Variants of a nanobody against a Lactiplantibacillus DUF2969 protein

The target was a DUF2969 domain-containing protein from Lactiplantibacillus.

Target sequence: MARKDKAISVTLNETKVNGQPVTEVLIGKQVIGQVTQVGERFEAEMVSDNQPFAHTKSFDESLQEILSAYHLHKG

Starting nanobody, numbered sequentially along the chain: EVQLVESGGGVVQPGGSLRLSCAASGFTLSSYEMYWYRQAAGIERELIAAILSGNILVYVDSVKGRFTISRDNSENTMYLQMNSLRAEDTGLYYCARDSGGGTFLAYGGNLIWGQGTLVTVSS

Every structure and outcome here was computed, and none was confirmed by experiment.

The first candidate put threonine in place of Ser53, which hydrogen-bonded to target Gln64, and phenylalanine in place of Tyr107, which lay against target Gln37, Phe42 and Phe59. Predicted binding was essentially unchanged, so the start remained the working design. Both positions lost their contacts, but binder Leu105 settled against target Phe59 and Asp60, perhaps compensating.

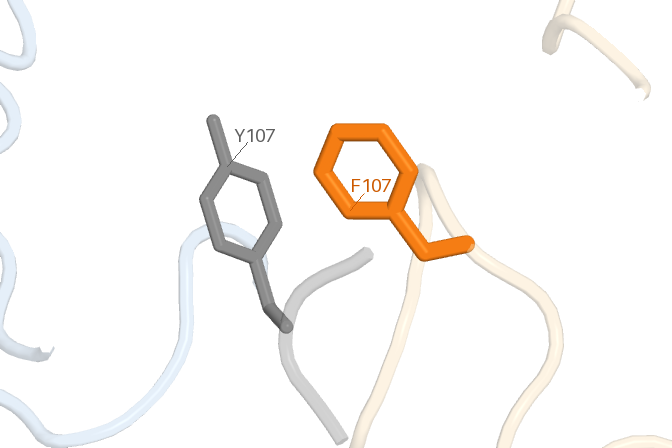
Phenylalanine in place of Tyr107, with the old side chain gray, the new one orange and target residues, whenever drawn, blue. These views use one predicted model apiece and draw its polar contacts as dashes; the discussion ignores those that don't recur across predictions.

Next came tryptophan in place of Tyr35, which grazed target Asp60, and serine in place of Phe104, which rested on target Leu12 and Phe59. Expected affinity stayed about level, and neither swap was kept. The binder shifted and its Trp35 pressed against target Asp60, possibly offsetting the lost phenyl ring.

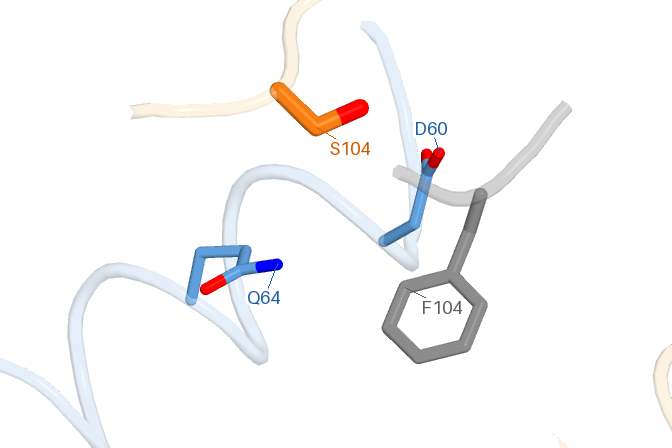
Serine in place of Phe104, with target Asp60 and Gln64.

The third candidate had lysine in place of Phe104, glycine in place of Leu105 and phenylalanine in place of Tyr107. Both old rings touched target Phe59, while the leucine had no steady partner. It was predicted to bind more weakly. No reliable complex emerged to show why.

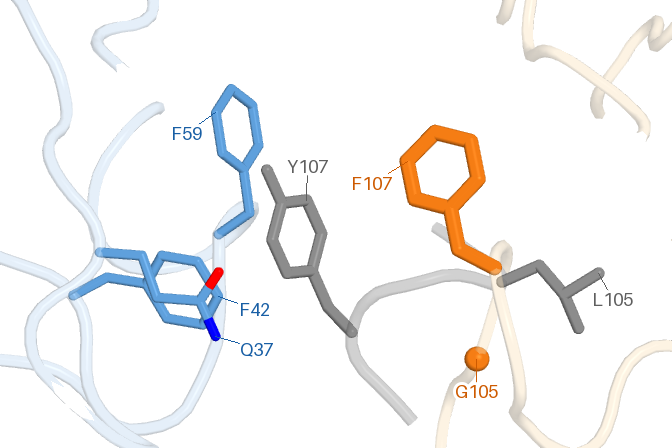
Phenylalanine and glycine in place of Tyr107 and Leu105, with target Gln37, Phe42 and Phe59.

Also in CDR3, tyrosine went in place of Asp98, serine in place of Thr103 and lysine in place of Tyr107. The aspartate lacked a stable contact, the threonine hydrogen-bonded to target Asp60, and the old tyrosine covered the patch around target Phe42. Predicted binding was reduced, with a placement too uncertain to blame any one swap.

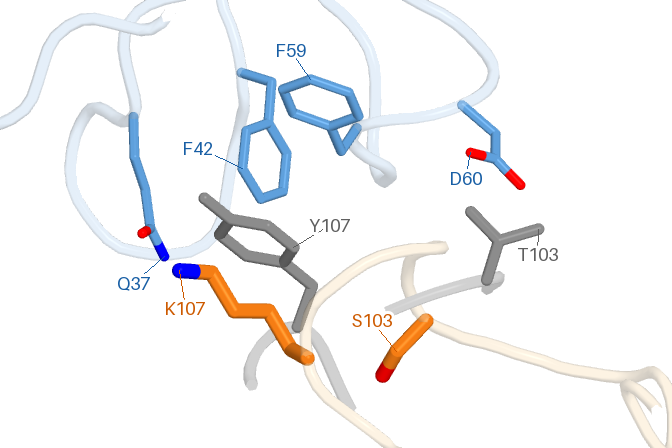
Lysine and serine in place of Tyr107 and Thr103, with target Gln37, Phe42, Phe59 and Asp60.

In CDR2, lysine went in place of Ile56, which nestled against target Val10 and Leu67, and phenylalanine in place of Tyr59, whose backbone paired with target Val10 and Leu12. This was expected to reduce affinity sharply. No dependable pose resulted, though burying a charge among hydrophobic side chains was a plausible cost.

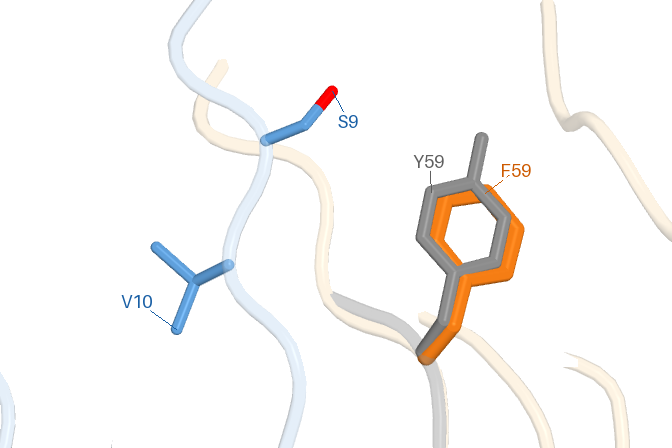
Phenylalanine in place of Tyr59, with target Ser9 and Val10.

Another candidate carried asparagine in place of Glu33, a CDR1 residue near target Asp60, and lysine in place of Tyr107, the ring against target Gln37, Phe42 and Phe59. It was predicted to bind more tightly and became the working design. Binder Asn33 hydrogen-bonded to target Asp60, while Lys107 found no steady partner. Trading repulsion between two acids for a hydrogen bond probably helped, although the swaps were not tested separately.

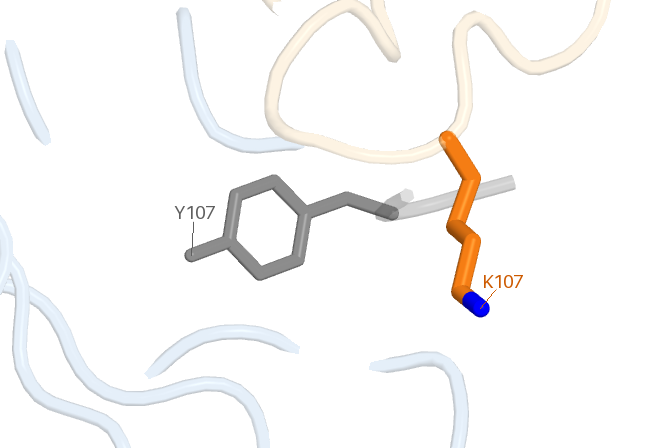
Lysine in place of Tyr107.

On that background came lysine in place of Phe104, now against target Phe59 and Asp60, and alanine in place of Gly108, which had no lasting contact. Predicted binding was reduced. Neither new residue engaged, the binder shifted, and its Tyr35 lost a hydrogen bond to target Asp60. The ring may have been steadying this version of the loop.

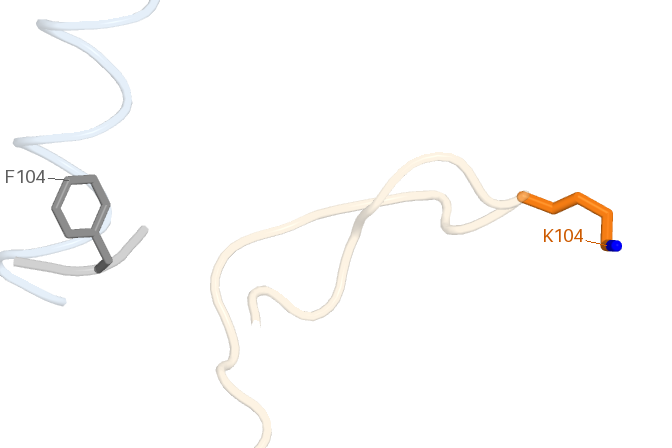
Lysine in place of Phe104.

The eighth candidate put tyrosine in place of Asn33, the partner of target Asp60, with phenylalanine in place of Asn55 and alanine in place of Leu57. The latter two residues touched target Ala7 and made backbone bonds to the adjoining strand. It was predicted to bind far more weakly. No trustworthy structure resulted, but disturbing both regions at once may have been too much.

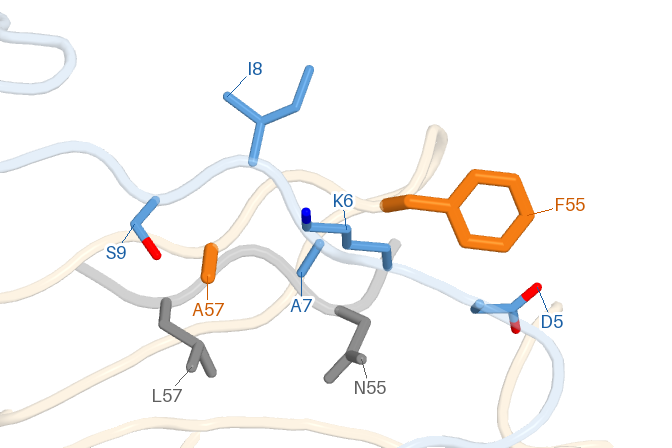
Alanine and phenylalanine in place of Leu57 and Asn55, with target Asp5 through Ser9.

Then came valine in place of Leu52, which grazed target Asp60 and Leu63, isoleucine in place of Leu57, against target Ala7, and glutamine in place of Gly101, which brushed target Ser58. The set was expected to reduce affinity. Binder Ile57 preserved the strand pairing, but the other two positions lost their light contacts and binder Asn55 left target Ala7. Small losses perhaps added up.

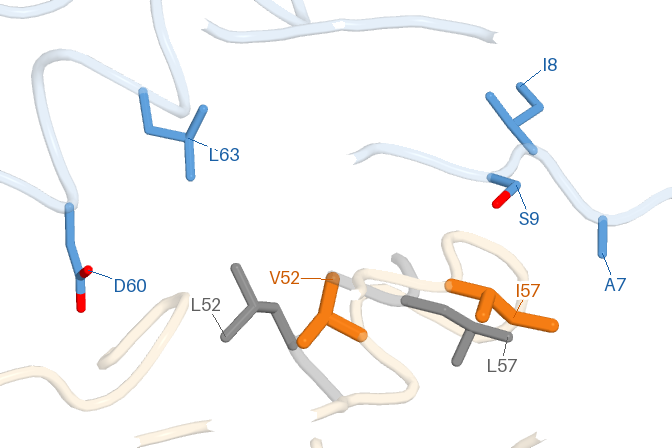
Isoleucine and valine in place of Leu57 and Leu52, with target Ala7, Ile8, Asp60 and Leu63.

The next candidate had glycine in place of Leu105, methionine in place of Ala106 and tyrosine in place of Lys107. Only the leucine had steady contacts, with target Thr23 and Phe59. Predicted binding was improved, and all three swaps were carried forward. Binder Met106 lay against target Phe59 and Asp60, bonding to the latter through its backbone, while binder Tyr107 met target Phe59 and hydrogen-bonded to Glu14. Glycine's flexibility may have let both neighbours fit around the target's aromatic ring.

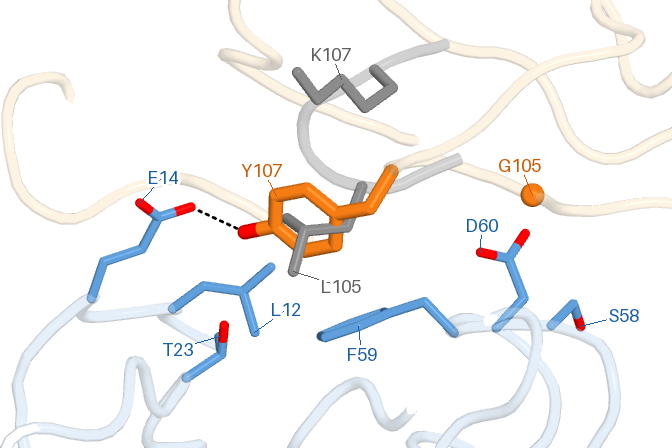
Tyrosine and glycine in place of Lys107 and Leu105, with target Glu14, Thr23, Phe59 and Asp60.

Glycine in place of Ser53 was then paired with tryptophan in place of Phe104. The old residues only skimmed target Gln64 and Ser58, respectively. This candidate was predicted to bind more weakly. The tryptophan reached target Leu12 and Phe59, but binder Asn33 lost its bond to target Asp60, which may have outweighed the added packing.

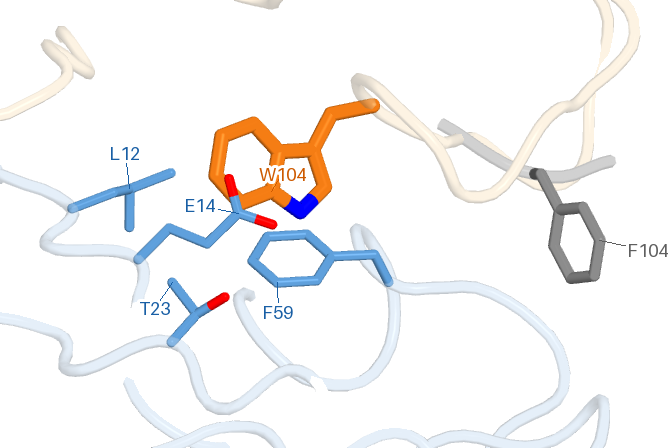
Tryptophan in place of Phe104, with target Leu12, Glu14, Thr23 and Phe59.

The twelfth candidate put asparagine in place of Thr103 and glycine in place of Phe104, both lightly touching target Ser58. The pair was expected to enhance affinity and joined the working design. The new residues merely brushed target Lys57 and Ser58, so contacts did not explain the gain. Shedding a largely idle ring perhaps eased the loop's fit.

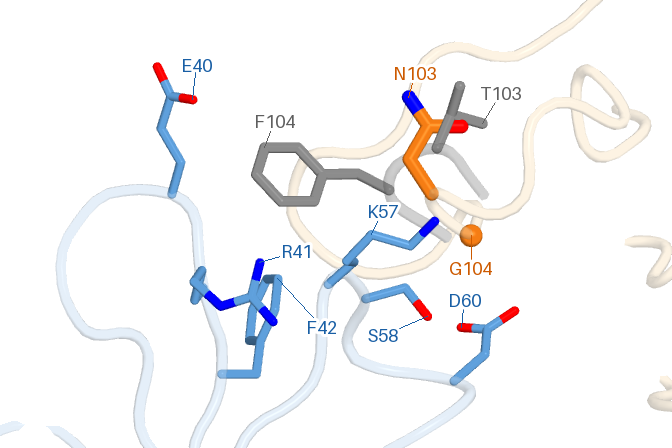
Glycine and asparagine in place of Phe104 and Thr103, with target Phe42, Lys57, Ser58 and Asp60.

Next, lysine went in place of Val58, which rested on target Leu12, and asparagine in place of Tyr107, which engaged target Leu12, Glu14 and Phe59. Predicted binding was greatly reduced. The binder adopted a different pose, with Lys58 against target Leu12, Thr23 and Phe59 and its Asn107 disengaged. Polar replacements probably suited this hydrophobic patch poorly.

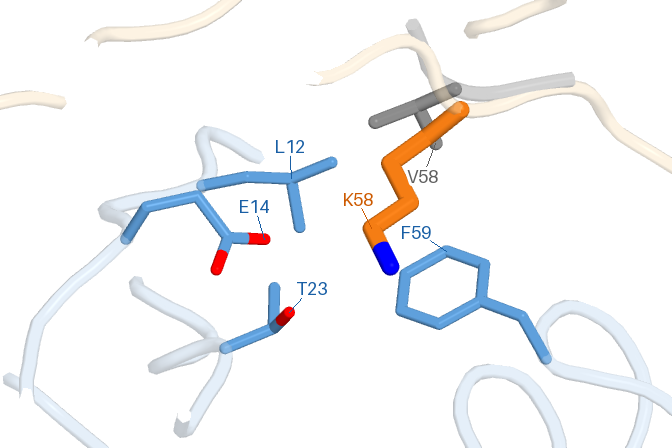
Lysine in place of Val58, with target Leu12, Glu14, Thr23 and Phe59.

Another combined glycine in place of Asn55, phenylalanine in place of Gly104 and lysine in place of Tyr107. The old residues respectively paired with target Ile8, grazed Ser58, and met Leu12, Glu14 and Phe59. It was predicted to bind much more weakly. Binder Lys107 formed a salt bridge with target Glu14 and the phenylalanine leaned on target Ser58, but binder Gly55 let go of the strand. The new contacts apparently could not repay the loosened pairing and lost tyrosine.

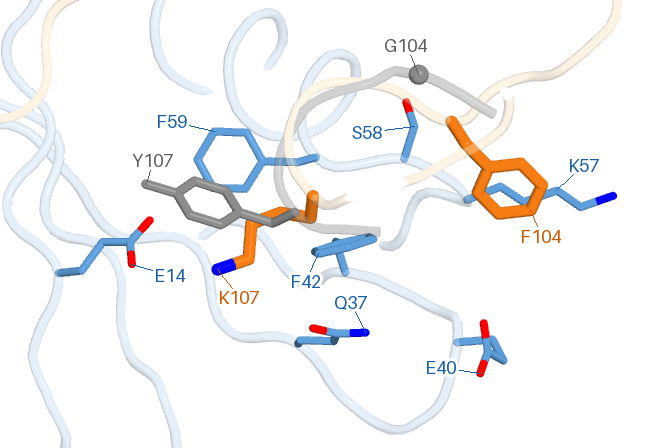
Lysine and phenylalanine in place of Tyr107 and Gly104, with target Glu14, Ser58 and Phe59.

Tyrosine was then tried both in place of Leu57, on target Ala7, and in place of Met106, on target Phe59 and Asp60. Expected affinity fell steeply. Strand pairing survived, but Tyr106 scarcely reached target Glu61, and the shifted binder lost hydrogen bonds to target Asp60 and Gln64. A rigid ring may not have fitted where flexible methionine did.

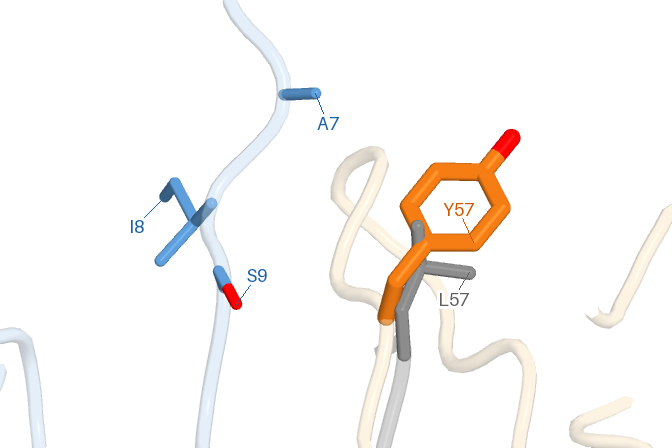
Tyrosine in place of Leu57, with target Ala7, Ile8 and Ser9.

The following candidate had serine in place of Leu52, which skimmed target Asp60, Leu63 and Gln64, and histidine in place of Gly104, beside target Ser58. Predicted binding was severely reduced. The complex could not be modelled reliably, and such light original contacts did not explain the loss.

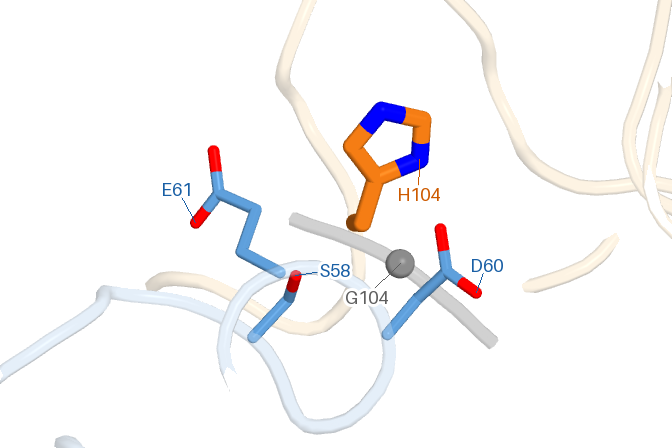
Histidine in place of Gly104, with target Ser58, Asp60 and Glu61.

Then came glutamate in place of Asn33 and proline in place of Ser53, the hydrogen-bond partners of target Asp60 and Gln64, plus isoleucine in place of Met106, against target Phe59. These swaps were expected to reduce affinity. Isoleucine kept methionine's contacts, so the likelier causes were renewed repulsion from target Asp60 and proline's inability to donate a hydrogen bond.

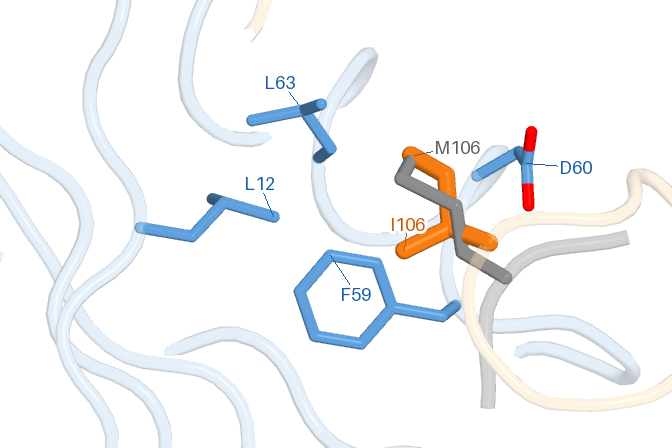
Isoleucine in place of Met106, with target Leu12, Phe59, Asp60 and Leu63.

A further candidate put histidine in place of Leu52, near target Leu63, leucine in place of Val58, on target Leu12, and tryptophan in place of Met106, on target Phe59 and Asp60. It was predicted to bind far more weakly. With no credible pose to inspect, crowding by the larger side chains remained a guess.

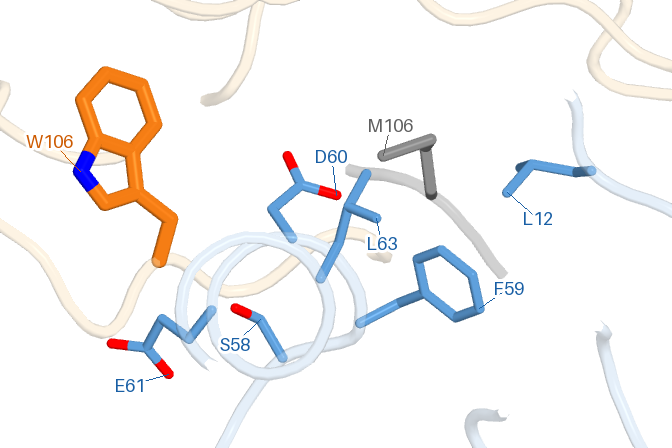
Tryptophan in place of Met106, with target Leu12, Phe59, Asp60 and Leu63.

The best design overall was the twelfth candidate, predicted to bind far more tightly than the start and modelled with a confident interface. It carried Asn33, Asn103, Gly104, Gly105 and Met106, with the original Tyr107 restored.

Its sequence: EVQLVESGGGVVQPGGSLRLSCAASGFTLSSYNMYWYRQAAGIERELIAAILSGNILVYVDSVKGRFTISRDNSENTMYLQMNSLRAEDTGLYYCARDSGGGNGGMYGGNLIWGQGTLVTVSS

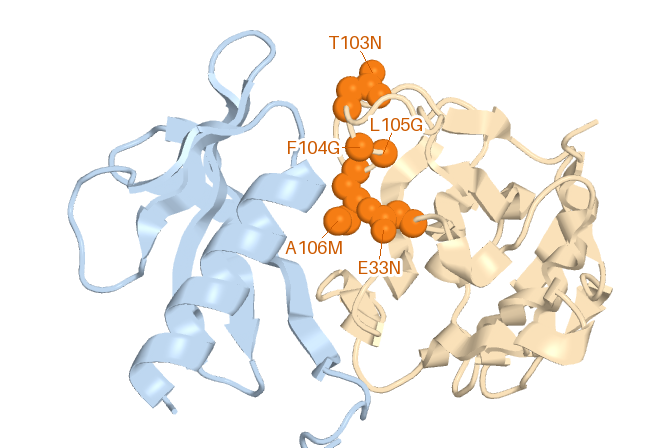
The whole final complex, with the target pale blue, the binder pale orange and side chains that differ from the start as orange spheres.

Against this target, the predictions favored a binder whose backbone at positions 55, 57, 59 and 61 paired with the target strand from Ile8 to Leu12, supported by hydrophobic Ile56 and Val58 against target Leu67 and Leu12. They favored neutral hydrogen-bond donors facing the helix: binder Asn33 and Tyr35 for target Asp60, and binder Ser53 for target Gln64. In CDR3, they preferred glycines at 104 and 105, followed by a nonaromatic hydrophobic residue at 106 and a tyrosine at 107 that could both cover target Phe59 and reach Glu14.

Because swaps came in groups, the warnings were less certain for any single position. The predictions argued against an acid facing target Asp60, a charge at binder position 56 or 58, glycine at 55, and bulky rings at 106 or, once Met106 was present, at 104.